Q: What surface of the target, a HIT domain-containing protein from Streptomycetaceae, does this minibinder cover?

Target: MARTWADSWEAEWAGEGCAKCAQGRPDEDEWGVRWYADSFADAYLLKRPASPGYSVVVFRGRHVPDPALFTDAEFTGYWSAVRTVGAAIHRVYAPAQINYQCMNNSVAHVHTHVLPRYLDDSGPRTMLPDQAFAGAHSLAPAELLAQLARLKAALR

Starting binder: DLSPMTREILAKMSPEDRARFFEIKAEHERNERALLEAVDAGDEERADEAADAMLYGYTDEQIAFLRKAYSEYNGGELSLAGINTLL

A model of the two together, with the target as the first chain:
Amino acid sequence: MARTWADSWEAEWAGEGCAKCAQGRPDEDEWGVRWYADSFADAYLLKRPASPGYSVVVFRGRHVPDPALFTDAEFTGYWSAVRTVGAAIHRVYAPAQINYQCMNNSVAHVHTHVLPRYLDDSGPRTMLPDQAFAGAHSLAPAELLAQLARLKAALR
Amino acid sequence: DLSPMTREILAKMSPEDRARFFEIKAEHERNERALLEAVDAGDEERADEAADAMLYGYTDEQIAFLRKAYSEYNGGELSLAGINTLL
């Protein structure tokens, strides 16, 4: 059944039942494997990536539902982490562009989709279509480990 | 260069423990190189063997050492992702 905004949104915004807070800072969850971590953020490579290199950066430290609510230190730290992640992805995958999508709709906790775009992808000059996400396949273990190794090596 | 997490963990170690950490890191890097070479060659069997070494190739003593250092930082169990991030 599709969720509505009325379904618990105010409580989730306030941090009640926040899945990101509840999970702590895991190395891996259902969706991804962590390859970058600092004081403000964890970055996860998705196991079923809609495009090569698709990662999610999650803010850590406390529950913040909107980046406008960051302290100065949190703002600088979080977006510096996002920049570091994007730079590594550029080095490993050489995408045509990266989309940085900080929406926080499904989980009211600041996170940024770092979505690489390619000249031959299915959404040229516009958003990557839902089909790309729905049709994504799981990476084989060796390929997942190889991509994680390359991403780690690209951090400088 | 080392991740911020790894730098914090190493800062709390004795010189002997740091040396032990870097020995394990060198072994990990050899396994990573073997994996990348196999993947680049399209050698699925060799890639699976290298992946297995990265997942299961550490001694119980090595895992205990890393787990102790990791739990002080992260609080959770050491996993493959934790090894990859730490080393």

A: It covers the target helix around Ala142 to Lys152, a strand around Arg34 and a loop around Asp27. All structures here are computed, so every effect on binding is a prediction rather than a measurement. Each design is compared with its parent, the best binder so far.

Q: Binder Leu36 packs on target Ala146 and Arg150. What does L36R do?

A: It is predicted to impair binding severely, and no reliable bound arrangement emerges. Arginine probably sacrifices nonpolar packing while bringing positive charge near Arg150.

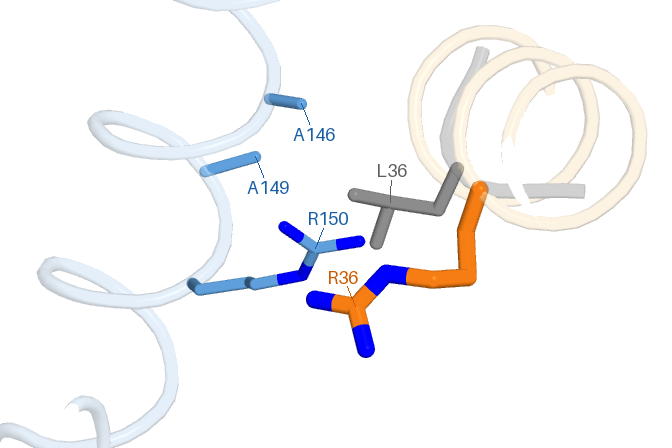
L36R overlaid on the parent's pose near Ala146, Ala149 and Arg150, with the old side chain gray, the new orange and target residues blue. Only one of the repeated predictions is pictured each time, with dashes for its possible hydrogen bonds; the text follows the consensus of the predictions, so the two can differ.

Q: What about L87Q, where the leucine only grazes target Lys152?

A: The mutation is predicted to impair binding greatly, leaving the binder's placement uncertain. So faint a contact does not explain this.

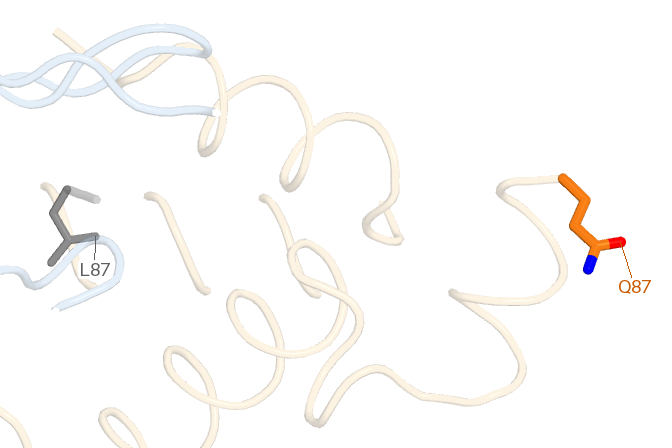
L87Q overlaid on the parent's pose, with no target residue close enough to draw.

Q: Asn84 hydrogen-bonds through its backbone to target Lys152. How does N84H fare?

A: Predicted binding is about unchanged. Histidine keeps that bond, packs on target Leu148 and Ala149, and bonds to the Ala149 backbone. Binder His28 loses its bond to Lys152, perhaps offsetting the gains.

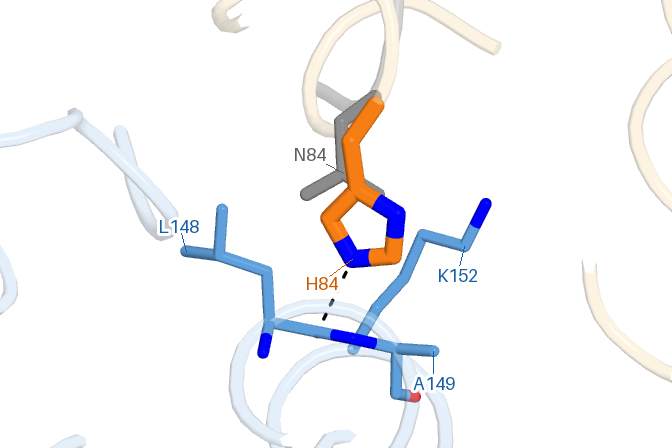
N84H with target Leu148, Ala149 and Lys152.

Q: And A51F, at an alanine resting on target Ala142?

A: This is predicted to impair binding. Phenylalanine touches target Pro141, Ala142 and Leu145, but its ring may be too bulky for a close fit.

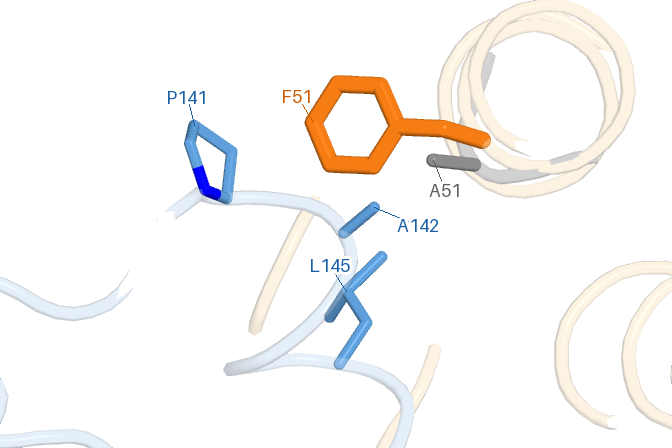
A51F with target Pro141, Ala142 and Leu145.

Q: Tyr70 hydrogen-bonds to target Asp27 and Arg34. What follows from Y70K?

A: Little change in binding is predicted. Lysine forms a salt bridge with Asp27 but sits near positive Arg34, so attraction and repulsion may cancel.

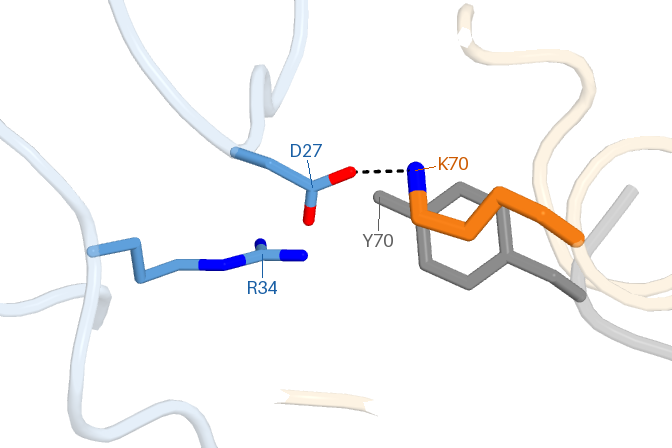
Y70K with target Asp27 and Arg34.

Q: What does L36Q do to the leucine's packing on target Ala146 and Arg150?

A: The design is predicted to impair binding. Glutamine packs on and hydrogen-bonds to Arg150 but loses Ala146. Both substitutions suggest this position needs a nonpolar side chain.

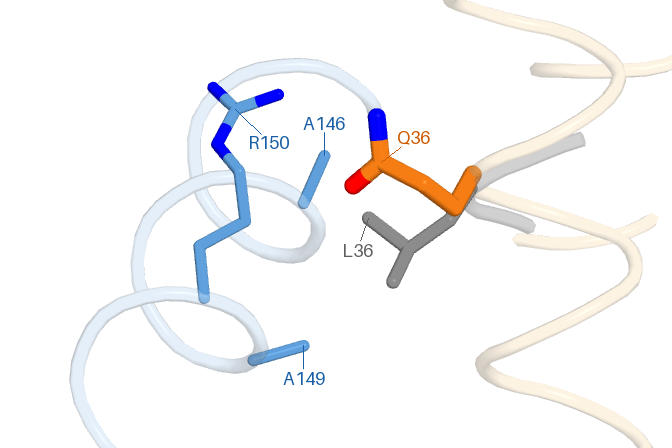
L36Q with target Ala146, Ala149 and Arg150.

Q: Asn74 hydrogen-bonds to the backbone of target Arg25. What happens with N74S?

A: Binding is predicted to stay much the same. Serine makes no lasting target contact, so the bond seems dispensable in this parent.

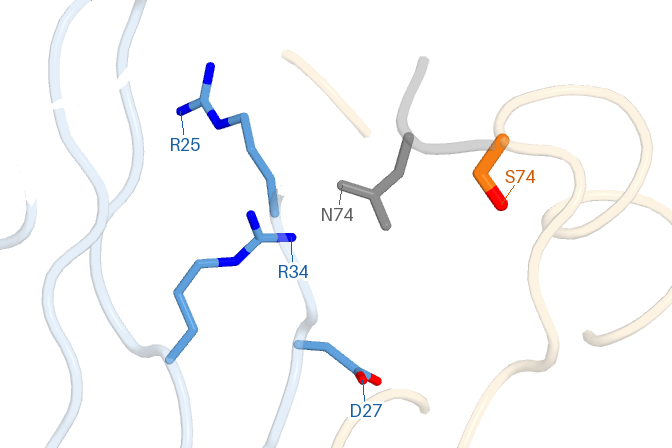
N74S with target Arg25, Asp27 and Arg34.

Q: His28 hydrogen-bonds to target Lys152. How about H28N?

A: It is predicted to improve binding greatly, and this design becomes the parent. Asparagine keeps the bond, while binder Met54 gains packing on target Leu145 and binder Ser79 bonds to target Glu28. The smaller side chain may let the binder settle better, though the contacts do not fully explain the gain.

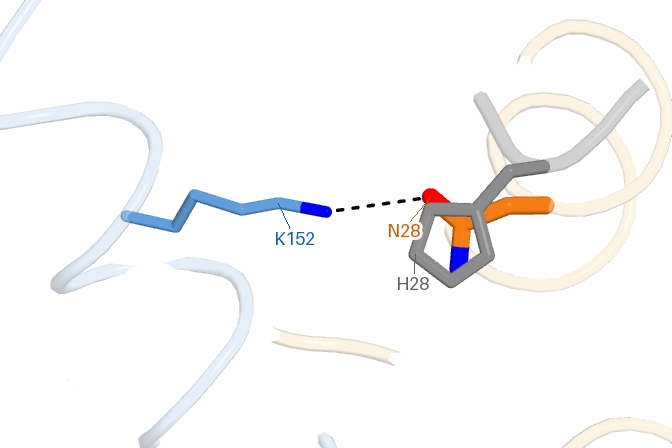
H28N with target Lys152.

Q: Binder Leu55 packs on target Leu145. What is the effect of L55K?

A: It is predicted to impair binding sharply. Lysine finds no stable contact and the binder shifts, probably because a charged group suits this hydrophobic patch poorly.

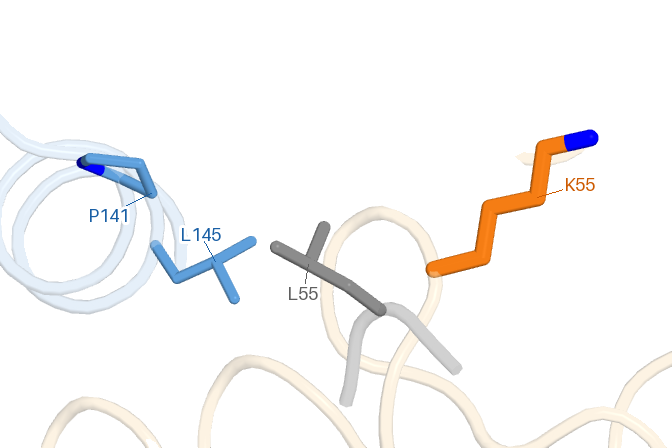
L55K with target Pro141 and Leu145.

Q: In this parent, Asn74 only brushes target Arg25, Pro26, Asp27 and Arg34. What does N74S do here?

A: Here it is predicted to impair binding. Serine brushes only Arg25, and binder Asp1 loses its backbone bond to target Arg156. The cause is unclear, but the same mutation can evidently fare differently in different parents.

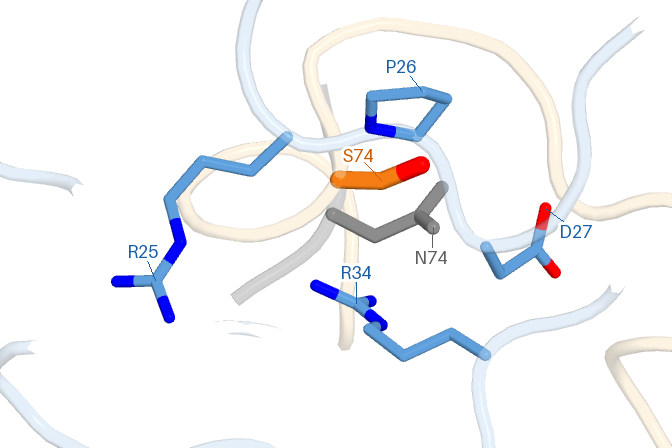
N74S with target Arg25, Pro26, Asp27 and Arg34.

Q: And L87S, where the leucine lightly touches target Lys152 and Arg156?

A: That is predicted to impair binding. Serine grazes only Lys152, and binder Ala81 loses its packing on target Val33. Since both polar replacements do poorly, Leu87 may support the binder's own fold.

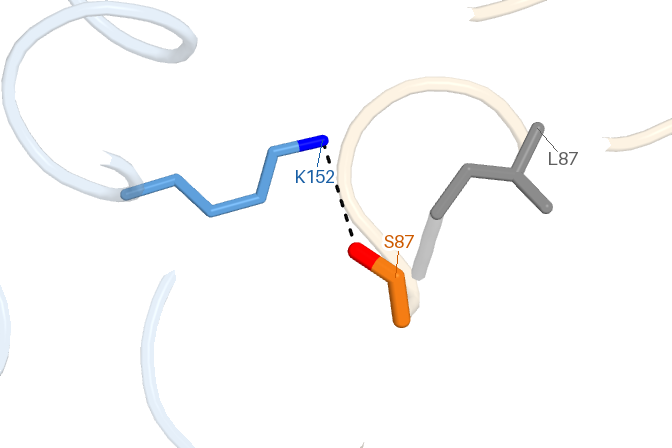
L87S with target Lys152.

Q: Ser79 hydrogen-bonds to target Asp27 and Glu28. What comes of S79D?

A: The mutation is predicted to impair binding heavily. Aspartate still packs on Glu28 but loses the hydrogen bonds, and its negative charge is probably repelled by this acidic loop.

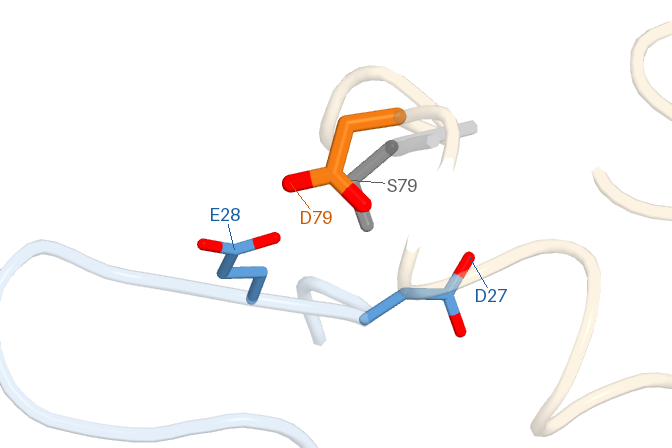
S79D with target Asp27 and Glu28.

Q: Ala81 packs on target Val33. How does A81M turn out?

A: It is predicted to improve binding, and joins H28N in the parent. Methionine keeps Val33 and reaches target Glu28, Leu144, Leu145 and Leu148. Its flexible chain likely fills a mostly hydrophobic hollow between strand and helix.

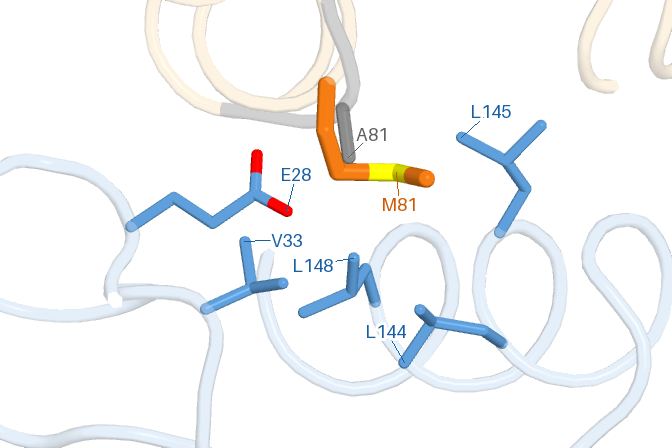
A81M with target Glu28, Val33, Leu144, Leu145 and Leu148.

Q: What about Q62E, at a glutamine with no persistent target contact?

A: Predicted binding holds about level. Glutamate also makes no such contact, so its charge probably matters little there.

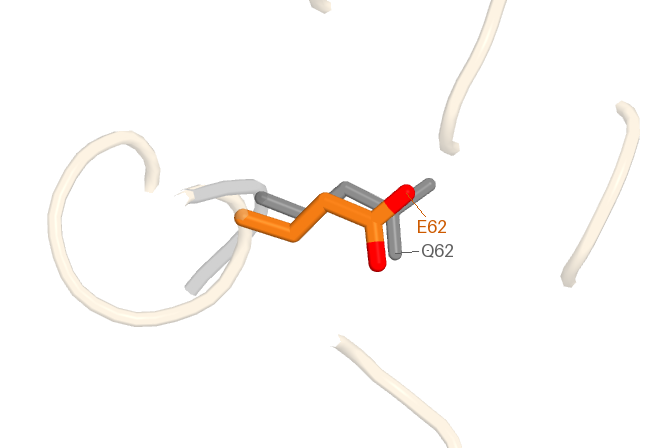
Q62E, with no target residue close enough to draw.

Q: Ser71 has no regular target contact either. What does S71A do?

A: No real change in binding is predicted. Alanine stays off the target too, and the hydroxyl appears unnecessary.

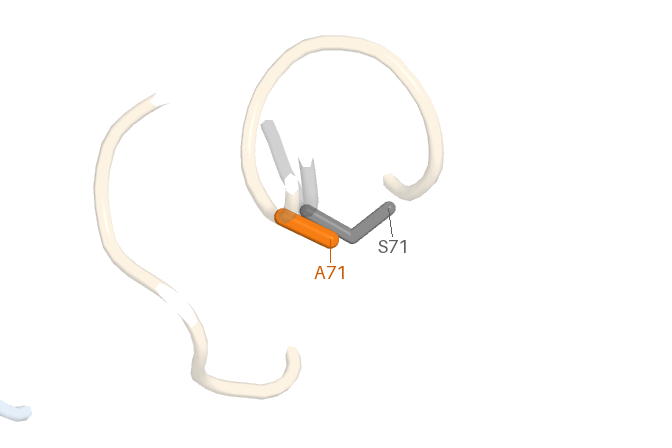
S71A, with no target residue near enough to show.

Q: What of S79N, at the serine bonded to target Asp27 and Glu28?

A: It is predicted to impair binding. Asparagine keeps the bonds to Asp27 but loses the one to Glu28, and binder Tyr70 and Asn74 lose hydrogen bonds too. Serine's small hydroxyl seems to fit better than either longer replacement.

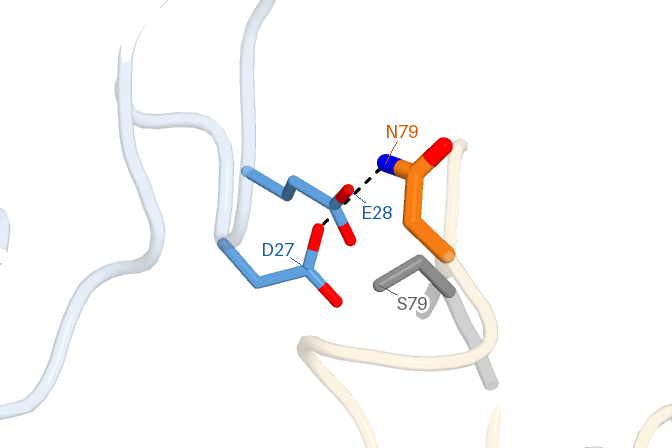
S79N with target Asp27 and Glu28.

Q: Asn84 now packs on target Leu145, besides its backbone bond to Lys152. What happens with N84Y?

A: This design is predicted to impair binding severely. Tyrosine adds contacts with target Leu148 and Ala149, but binder Asn28 loses Lys152 and binder Met54 loses Leu145. A ring larger than the histidine tolerated earlier may crowd its neighbors.

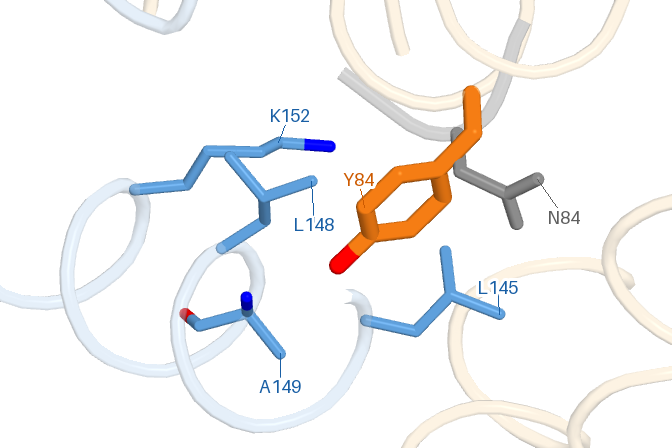
N84Y with target Leu145, Leu148, Ala149 and Lys152.

Q: Val39 skims target Ala142, Glu143, Ala146 and Arg150. And V39L?

A: Binding is predicted to remain similar. Leucine skims all but Arg150, and binder Asp40 loses its salt bridge to that arginine, apparently at little cost.

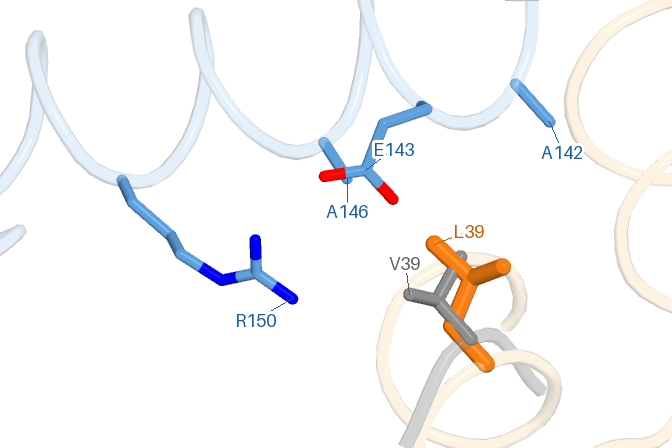
V39L with target Ala142, Glu143, Ala146 and Arg150.

Q: Which design comes out best?

A: The one carrying H28N and A81M. It is predicted to improve binding greatly over the start, and its interface is modeled with confidence.

Final binder: DLSPMTREILAKMSPEDRARFFEIKAENERNERALLEAVDAGDEERADEAADAMLYGYTDEQIAFLRKAYSEYNGGELSLMGINTLL

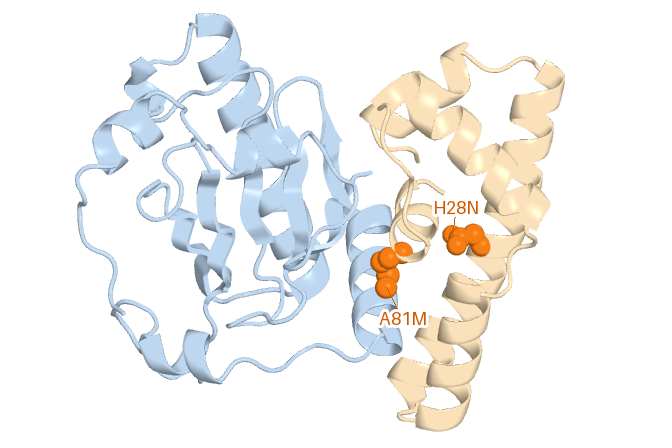
The final complex, with the target pale blue, the binder pale orange and the mutated side chains as orange spheres.

Q: What does this target want from a binder?

A: The predictions favor nonpolar packing along the target helix, from binder Leu35, Leu36, Met54, Leu55 and a small Ala51, with Met81 reaching between helix and strand. Polar groups border this patch: binder Asn28 and Glu32 meet target Lys152, binder Tyr70 meets target Arg34, and binder Ser79 bonds to target Asp27 and Glu28. Binder Leu87 and Asn74 are also worth keeping.

They disfavor polar or charged replacements at binder positions 36, 55 and 87, phenylalanine at 51, tyrosine at 84, and longer or acidic side chains at 79. Extra contacts seem to help only when the side chain fits without disturbing its neighbors.